Scientist: Our target is an acyl-CoA thioesterase from a Xanthomonadales bacterium, or possibly one domain of it.

Target sequence: MIAPVLRRSVIDTAERAGPIHPRQTGRRWDNGQPHCTTRDPMSEGTLLIEHEVEVRWRDLDAYNHVNNASFLTFLEEARVRWFGTLPGPWRGPDGEPVLARIETSFKRSIGHPSTVVVRLHAVRAGNTSLVLGHRIEDRRSGEVCADGLTVLVWVSPEDGRPVPLPAMVRRAVAGESMA

Starting nanobody sequence: QVQLVESGGGLVQAGGSLRLSCAASGRTFDDYAMGWFRQAPGKEREIVGAIDDVVGSTYYADSVRGRVTISRDYAQNTVYLQMNSLKPEDTAVYYCAAISYLNLFNPKRPSSYDYWGQGTQVTVSS

Structure prediction before any mutation:
């Protein structure tokens, strides 16, 4: 049974316009020509973490493939693991991260038993937001099973309004030494 | 805080084209997705389209689909609305607006947007 669910390119609850893909990597213009709406989202930023996840039997759907929802759990595990590598608090009374958006293309099914490698890259950091490039690969074959973008926003626990990134997060995404 | 200033409006004959610009200032420009709205006399402000450049996707209202294109330039902190094949019913004040990624589940609603420009008039004559 080949599960076609893994061929869905985008899960997006906020915007249903088709994928008109503006690439936006161009802070630098060719000879002063403004504009680049194209991004290379998944592999250009600072590598934050490579985290191995063993696929559990409970991660599977009725057809012995990892449920698409479980991919989101793998991504969450990687984010929490990355936060754990930071030298100080990544959340507190002054701010905590919330998941604002996640866009994932499902490229290959994952079965059991298997181990996947989740990689997160810092693609862009605003004042209050962090865009991560994520990639899930089969450890054995090296094949990409899913990739996409995750948007985190730090918010005040008190009123839910956006707040600046914690200093240690900003340093980590800039590639600065934390030790 | 983001400040938004629209330009490029004016008078154009039906079938013509205009390109609107929205210049943004403020260090938090990268934290927002962007939308364009319009308001004709006596009508409510309505979405024209929105751009979510994290995933490179755009939304366009059915009334303008195929005739408009939104693009964004991070180096110039500018969003553009290219409008082609203009019709008299496109006559309106056009507004640029910034929406937090937290609110993107509802990009059609004006109340979801945190910052607004003052608008630029587009008039399409017969």
């Amino acid at each position: 049974m080949i599960a076609p669910v893994l061929r869905r390119s985008v899960i997006d609850t906020a915007e249903r316009a088709g994928p008109i893909h503006p690439r936006q990597t161009g802070r630098r213009w060719d000879n002063g020509q403004p504009h680049c709406t194209t991004r290379d989202p998944m592999s250009e930023g600072t590598l934050l973490i490579e985290h191995e996840v063993e696929v559990r039997w409970r991660d599977l759907d009725a057809y012995n493939h990892v449920n698409n929802a479980s991919f989101l759990t793998f991504l969450e595990e990687a984010r929490v693991r990355w936060f754990g590598t930071l030298p100080g608090p990544w959340r507190g009374p002054d701010g905590e991260p919330v998941l604002a958006r996640i866009e994932t293309s499902f490229k290959r099914s994952i079965g059991h038993p298997s181990t996947v490698v989740v990689r997160l890259h810092a693609v862009r950091a605003g004042n209050t937001s962090l865009v991560l490039g994520h990639r899930i690969e089969d450890r054995r074959s090296g094949e990409v099973c899913a990739d996409g973008l995750t948007v985190l926003v730090w918010v005040s626990p008190e009123d839910g309004r956006p707040v600046p990134l914690p200093a240690m997060v900003r340093r980590a995404v800039a590639g600065e030494s934390m030790a | 805080q983001v400040q938004l200033v629209e330009s490029g409006g004016g008078l154009v004959q039906a079938g013509g084209s205009l390109r609107l610009s929205c210049a943004a200032s403020g260090r938090t420009f990268d934290d927002y997705a962007m939308g364009w709205f319009r308001q004709a006399p006596g009508k409510e402000r309505e979405i024209v389209g929105a751009i979510d450049d994290v995933v490179g996707s755009t939304y366009y209202a059915d009334s303008v689909r195929g005739r408009v294109t939104i693009s964004r330039d991070y180096a110039q902190n500018t969003v553009y609305l290219q409008m082609n094949s203009l019709k008299p019913e496109d006559t309106a004040v056009y507004y640029c607006a910034a929406i937090s990624y937290l609110n993107l589940f509802n990009p059609k609603r004006p109340s979801s947007y945190d910052y607004w420009g003052q608008g630029t008039q587009v008039t399409v004559s017969s």

What is the site like?

Colleague: It centres on target strands where hydrophobic Leu149, Val151 and Val153 lie near charged Arg101, Glu103 and Arg124, beside a loop from Gly126 to Thr128. Nanobody residues are numbered sequentially along the chain. Every structure and binding outcome here is computed rather than measured.

Scientist: What does I51Y, in the binder's CDR2, do?

Colleague: The model rates this design more likely to bind, and it becomes the parent sequence. Neither isoleucine nor tyrosine touches the target steadily, so the effect is probably indirect. The nanobody shifts, gaining hydrogen bonds from its Arg27 to the backbone of target Ala125 and between its Asp30 backbone and target Ser129. Its Asp30 leaves target Arg124, and its Val54 leaves target Leu149 and Val151.

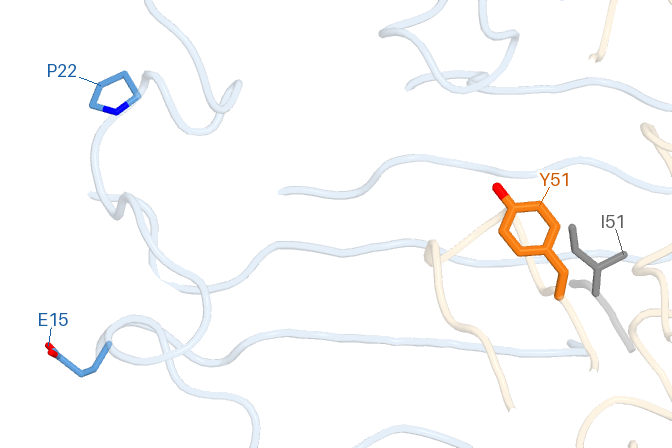
I51Y with target Glu15 and Pro22, showing the old side chain in gray, the new one in orange and target residues in blue. The close-ups each come from a single predicted structure, whose polar contacts are dashed; the text follows the consensus of the predictions, so the two can differ.

Scientist: And Y101W, in CDR3?

Colleague: Binding becomes far less likely, by the model, so tyrosine stays. Binder Tyr101 rests against target Val151 and hydrogen-bonds to target Arg124. The larger indole may not fit there, but the variant has no reliable pose to check.

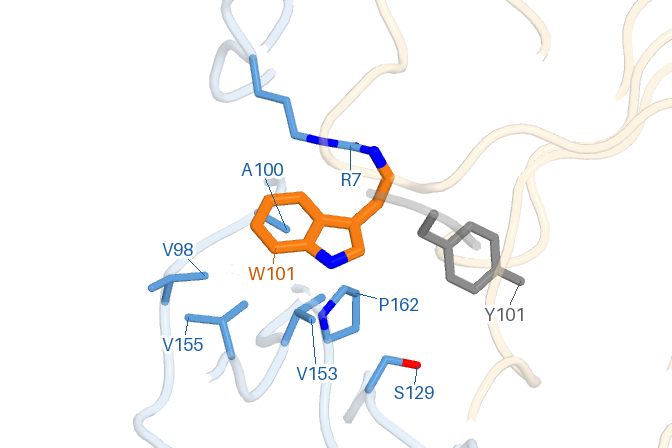
Y101W with target residues including Val98, Ala100, Val153 and Val155.

Scientist: How about V55W and G56K together, in CDR2?

Colleague: The pair is predicted to make binding more likely, and both join the parent sequence. Binder Val55 lies against target Arg101 and Glu103. Tryptophan keeps those contacts, reaches target Leu149 and Val151, and hydrogen-bonds to Glu103. Binder position 56 goes from no steady contact to grazing target Cys36, and in the shifted pose binder Tyr101 loses its hydrogen bond. A broad ring with a polar NH plausibly suits this mixed surface, though neither mutation is tested alone.

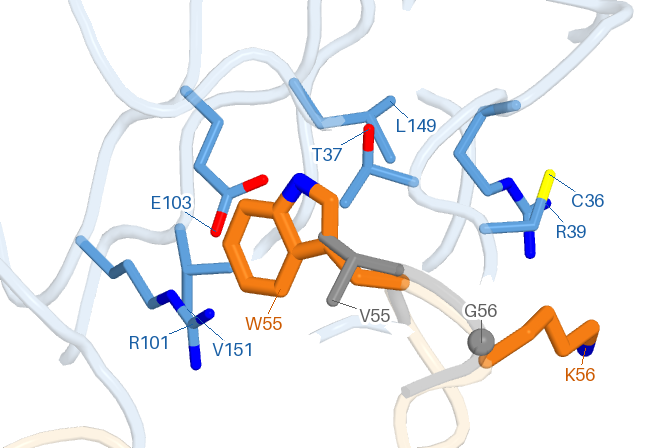
V55W and G56K with target Cys36, Arg101, Glu103, Leu149 and Val151, the old binder overlaid on the new pose.

Scientist: What happens with S100F, in CDR3?

Colleague: That design is far less likely to bind, by the model, and is dropped. Binder Ser100 only brushes target Pro162. There may be no room for a phenyl ring, although without a dependable pose that is a guess.

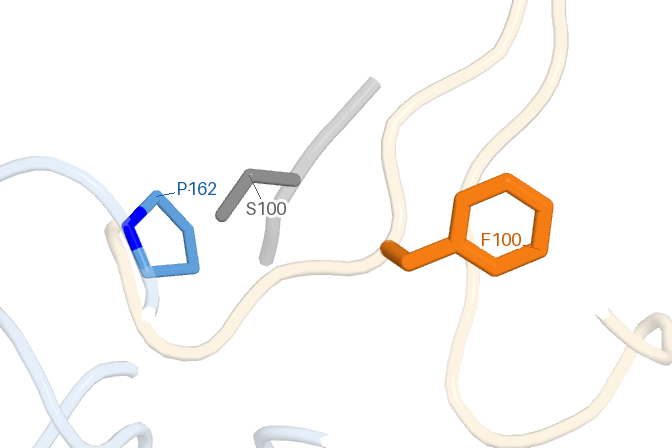
S100F with target Pro162, the variant overlaid on the earlier pose.

Scientist: Suppose CDR2 takes V54H and S57P.

Colleague: The predicted chance of binding falls sharply, so neither is kept. In the current parent sequence, Val54 nestles against target Val131 and Val151, while Ser57 skims target Trp29. The variant cannot be placed with confidence. Polar histidine might suit those valines poorly, or proline might distort the loop, and we cannot separate the two.

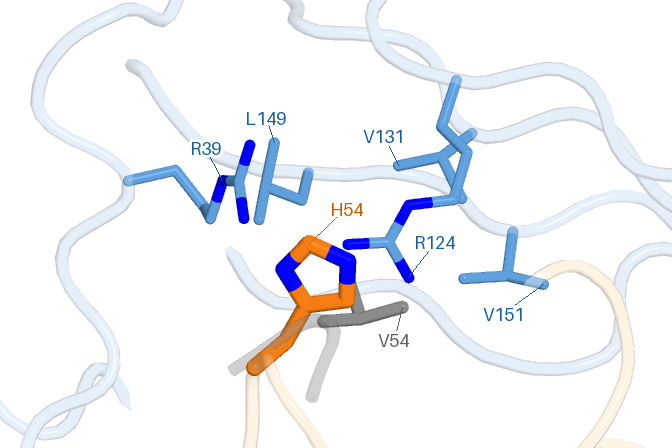
V54H with target Val131, Leu149 and Val151, the variant overlaid on the earlier pose.

Scientist: And S57F on its own?

Colleague: Far less likely to bind, according to the model, so the parent sequence stands. Serine's light touch on target Trp29 gives way to phenylalanine lying against target Ala17, with the nanobody repositioned. The ring may favor a different, poorer arrangement.

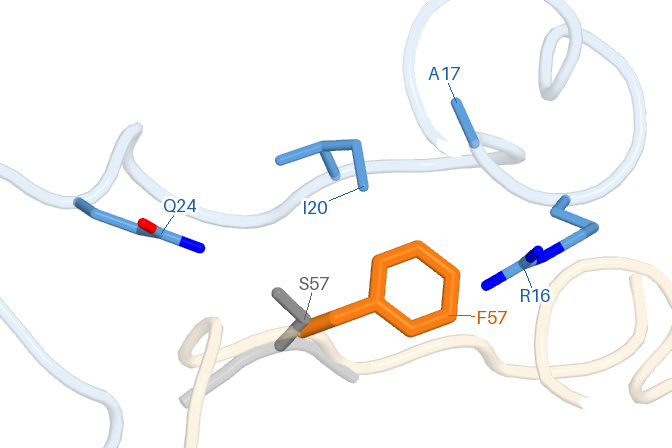
S57F with target Arg16, Ala17, Ile20 and Gln24, the old binder overlaid on the new pose.

Scientist: What about K108S, in CDR3?

Colleague: The model finds it about as likely to bind, and it is not adopted. The pose moves, but neither lysine nor serine holds a target contact, which fits a position contributing little.

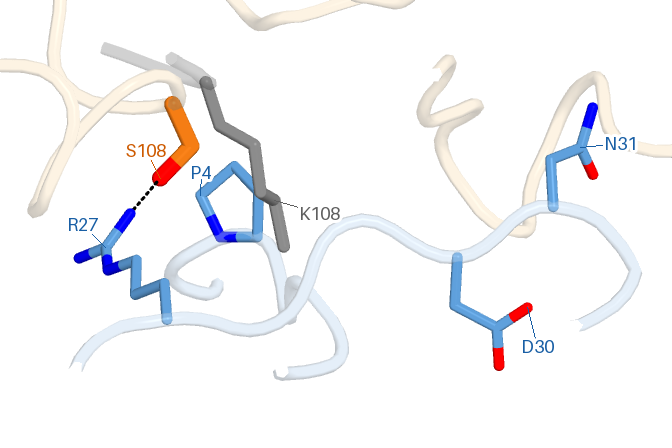
K108S with target Pro4, Arg27, Asp30 and Asn31.

Scientist: How does L104G fare, in the same loop?

Colleague: It makes binding much less likely in the prediction, so leucine remains. Binder Leu104 just grazes target Arg101, and glycine has no lasting contact. As the pose shifts, binder Phe105 settles on Arg101, but binder Arg27 loses its bond to target Ala125 and binder Leu102 leaves target Val98. Glycine's flexibility may unsettle CDR3.

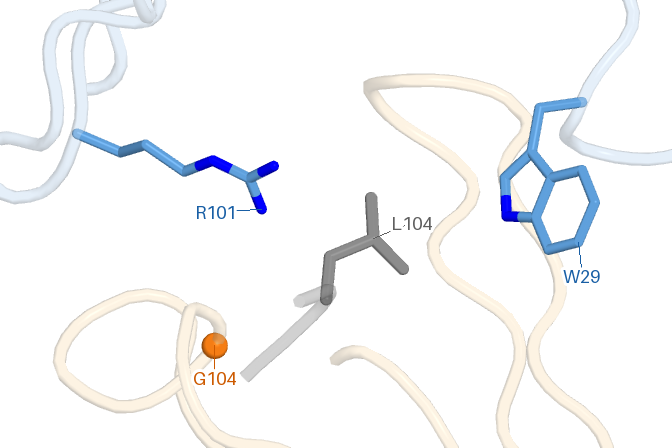
L104G with target Trp29 and Arg101.

Scientist: What does D31E do in CDR1?

Colleague: By the model, the design is far less likely to bind, and aspartate is retained. Binder Asp31 fits against target Gly126, Asn127 and Thr128. It hydrogen-bonds to the target backbone at Asn127, Thr128 and Ser129, and to the side chains of the latter two. Glutamate yields no trustworthy pose. Its charge is the same, so the extra methylene probably spoils the geometry.

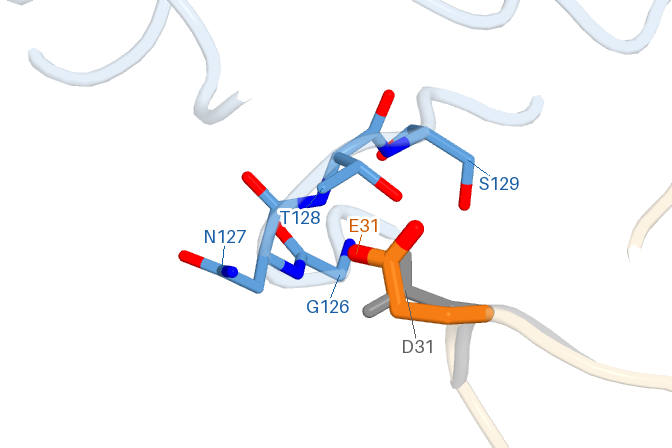
D31E with target Gly126, Asn127, Thr128 and Ser129, the variant overlaid on the earlier pose.

Scientist: What about S57R, in CDR2?

Colleague: This one is more likely to bind, by the model, and becomes the parent sequence. Where serine skims target Trp29, arginine forms a salt bridge with target Glu103. The pose shifts, binder Trp55 loses its hydrogen bond to that glutamate, and the new positive charge lies near target Arg101. The salt bridge presumably outweighs those costs, and phenylalanine cannot offer one.

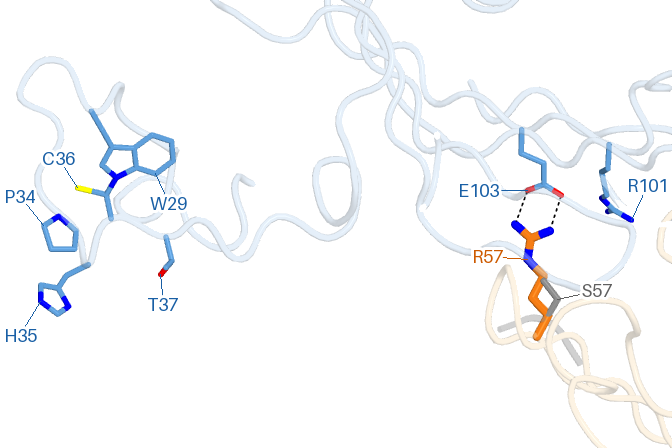
S57R with target residues including Trp29, Arg101 and Glu103.

Scientist: And F105D, in CDR3?

Colleague: The modelled likelihood of binding rises, and the mutation is carried forward. Phenylalanine has no steady contact, whereas binder Asp105 hydrogen-bonds through its backbone to target Arg28. In the new pose, binder Asp30 forms a salt bridge with target Arg124, and binder Ala50 and Asp52 meet target Trp29. Hydrogen bonds from binder Asp30 to target Ser129 and binder Asp31 to target Thr128 are lost. The benefit may come from the repositioning, since the new side chain has no clear partner.

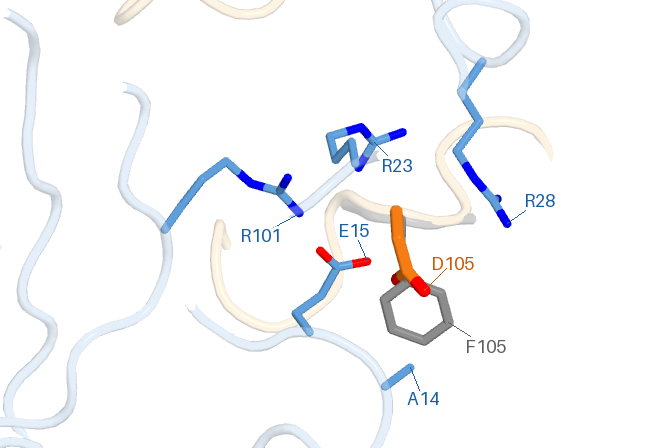
F105D with target Arg23, Arg28 and Arg101, the old binder overlaid on the new pose.

Scientist: What follows from F29G, in CDR1?

Colleague: A design much less likely to bind, by the model, so Phe29 stays. Its ring makes only glancing contact with target Arg124, and glycine makes no steady contact. Binder Val54 leaves target Val151, yet binder Asp30, Trp55 and Pro107 gain contacts with target Gly126, Glu103 and Arg28, respectively. These changes do not explain the drop. Phenylalanine may support CDR1 from within.

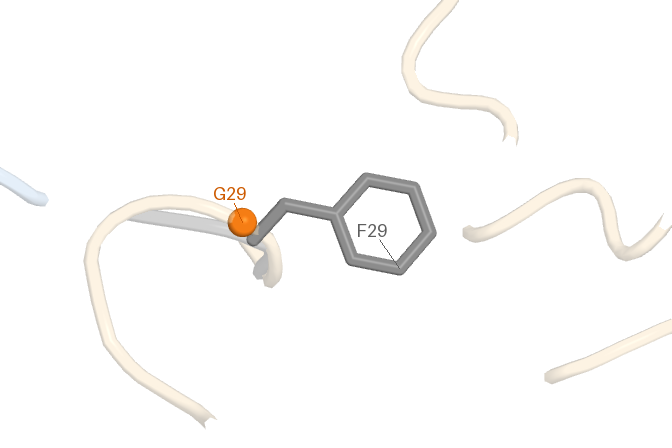
F29G, with no target residue near enough to be drawn.

Scientist: And D30S, next to it on the binder?

Colleague: Binding is predicted to be far less likely, and the mutation is discarded. Aspartate lies against target Arg124 and pairs with its charge, while serine merely brushes target Arg124, Gly126 and Ser129. Binder Asp31 regains its bond to target Thr128 as the pose shifts, apparently too little to replace the salt bridge.

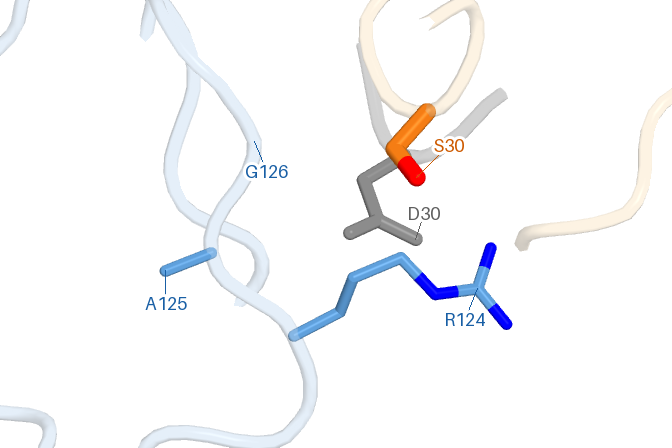
D30S with target Arg124, Ala125 and Gly126.

Scientist: How does D30P compare with the parent sequence?

Colleague: The model makes it far less likely to bind, so aspartate stays. Proline sits against target Arg124 and Gly126. In the shifted pose, binder Tyr74 touches and hydrogen-bonds to that arginine, and binder Asp31 bonds to target Thr128. Both replacements lose the salt bridge, suggesting that charge matters more here than packing.

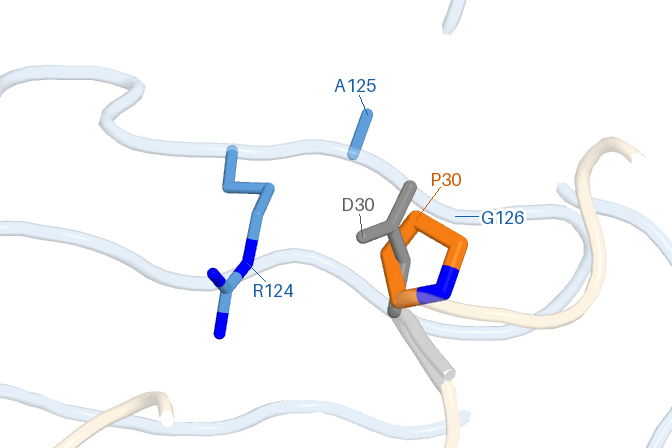
D30P with target Arg124, Ala125 and Gly126.

Scientist: What about Y32I in CDR1 with D105Q in CDR3?

Colleague: Together they leave the nanobody much less likely to bind, by the model, and neither is kept. Binder Tyr32 lightly touches target Pro162, and binder Asp105 has its backbone bond to target Arg28. Glutamine could in principle keep that bond, but with no reliable pose the cause remains unclear.

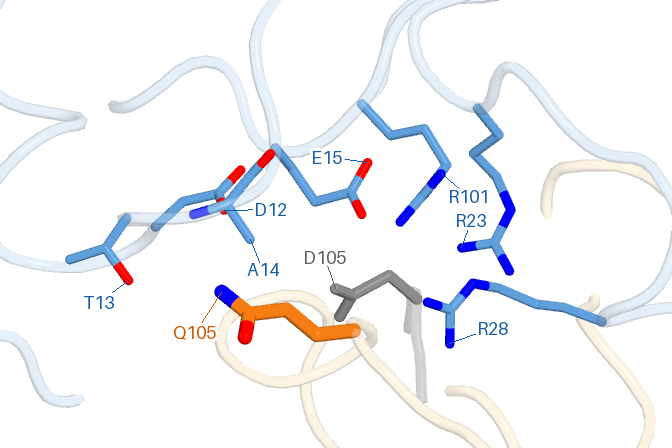
D105Q with target Arg23, Arg28 and Arg101, the variant overlaid on the earlier pose.

Scientist: And Y59N, in CDR2?

Colleague: The predicted likelihood of binding is essentially unchanged, and the parent sequence keeps tyrosine. Its ring lies against target Trp29, while asparagine has no steady contact. The pose moves, and binder Ala50, Asp52 and Arg57 also leave Trp29, while binder Asp31 regains its bond to target Thr128. That packing on Trp29 therefore seems dispensable, or at least replaceable.

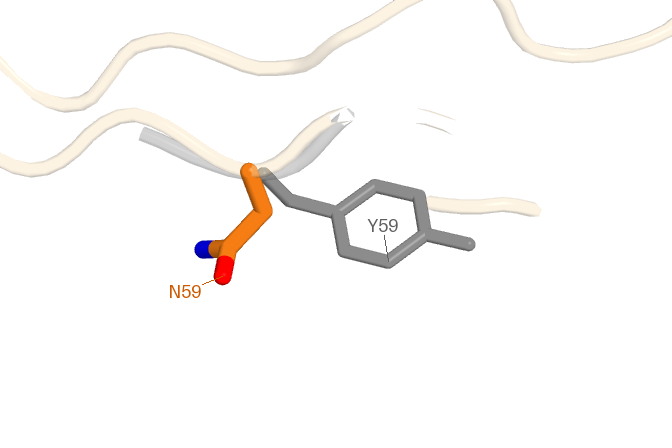
Y59N, the old binder overlaid on the new pose, with no target residue near enough to be drawn.

Scientist: Which design comes out best overall?

Colleague: The one carrying I51Y, V55W, G56K, S57R and F105D. By the model, it is far more likely to bind than the starting nanobody, and its interface is predicted with confidence.

Final sequence: QVQLVESGGGLVQAGGSLRLSCAASGRTFDDYAMGWFRQAPGKEREIVGAYDDVWKRTYYADSVRGRVTISRDYAQNTVYLQMNSLKPEDTAVYYCAAISYLNLDNPKRPSSYDYWGQGTQVTVSS

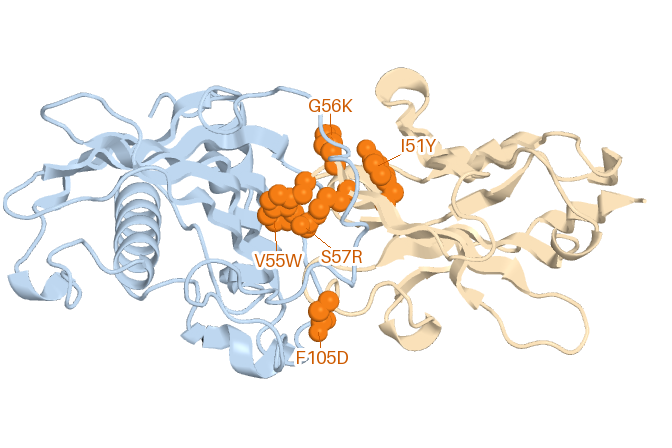
The final complex, with the target pale blue, the binder pale orange and side chains that differ from the start as orange spheres.

Scientist: So what does this target want from a binder?

Colleague: The predictions favor two aspartates in CDR1: Asp30 to pair with target Arg124, and Asp31 to hydrogen-bond with target Asn127 through Ser129. In CDR2 they favor Arg57 opposite target Glu103, and Trp55, introduced together with Lys56, spanning charged and hydrophobic surface. Binder Asp53 also pairs with target Arg124, while binder Val54, Tyr101 and Leu102 cover the hydrophobic strands, though of these four only Tyr101 is tested alone. Binder Tyr51 and Asp105 seem to help through the pose.

The predictions argue against lengthening binder Asp31, removing the charge at 30, putting phenylalanine at 57 or 100 or tryptophan at 101, and replacing Phe29 or Leu104 with glycine. Those last two suggest that a residue can matter to a loop's shape even when it scarcely meets the target.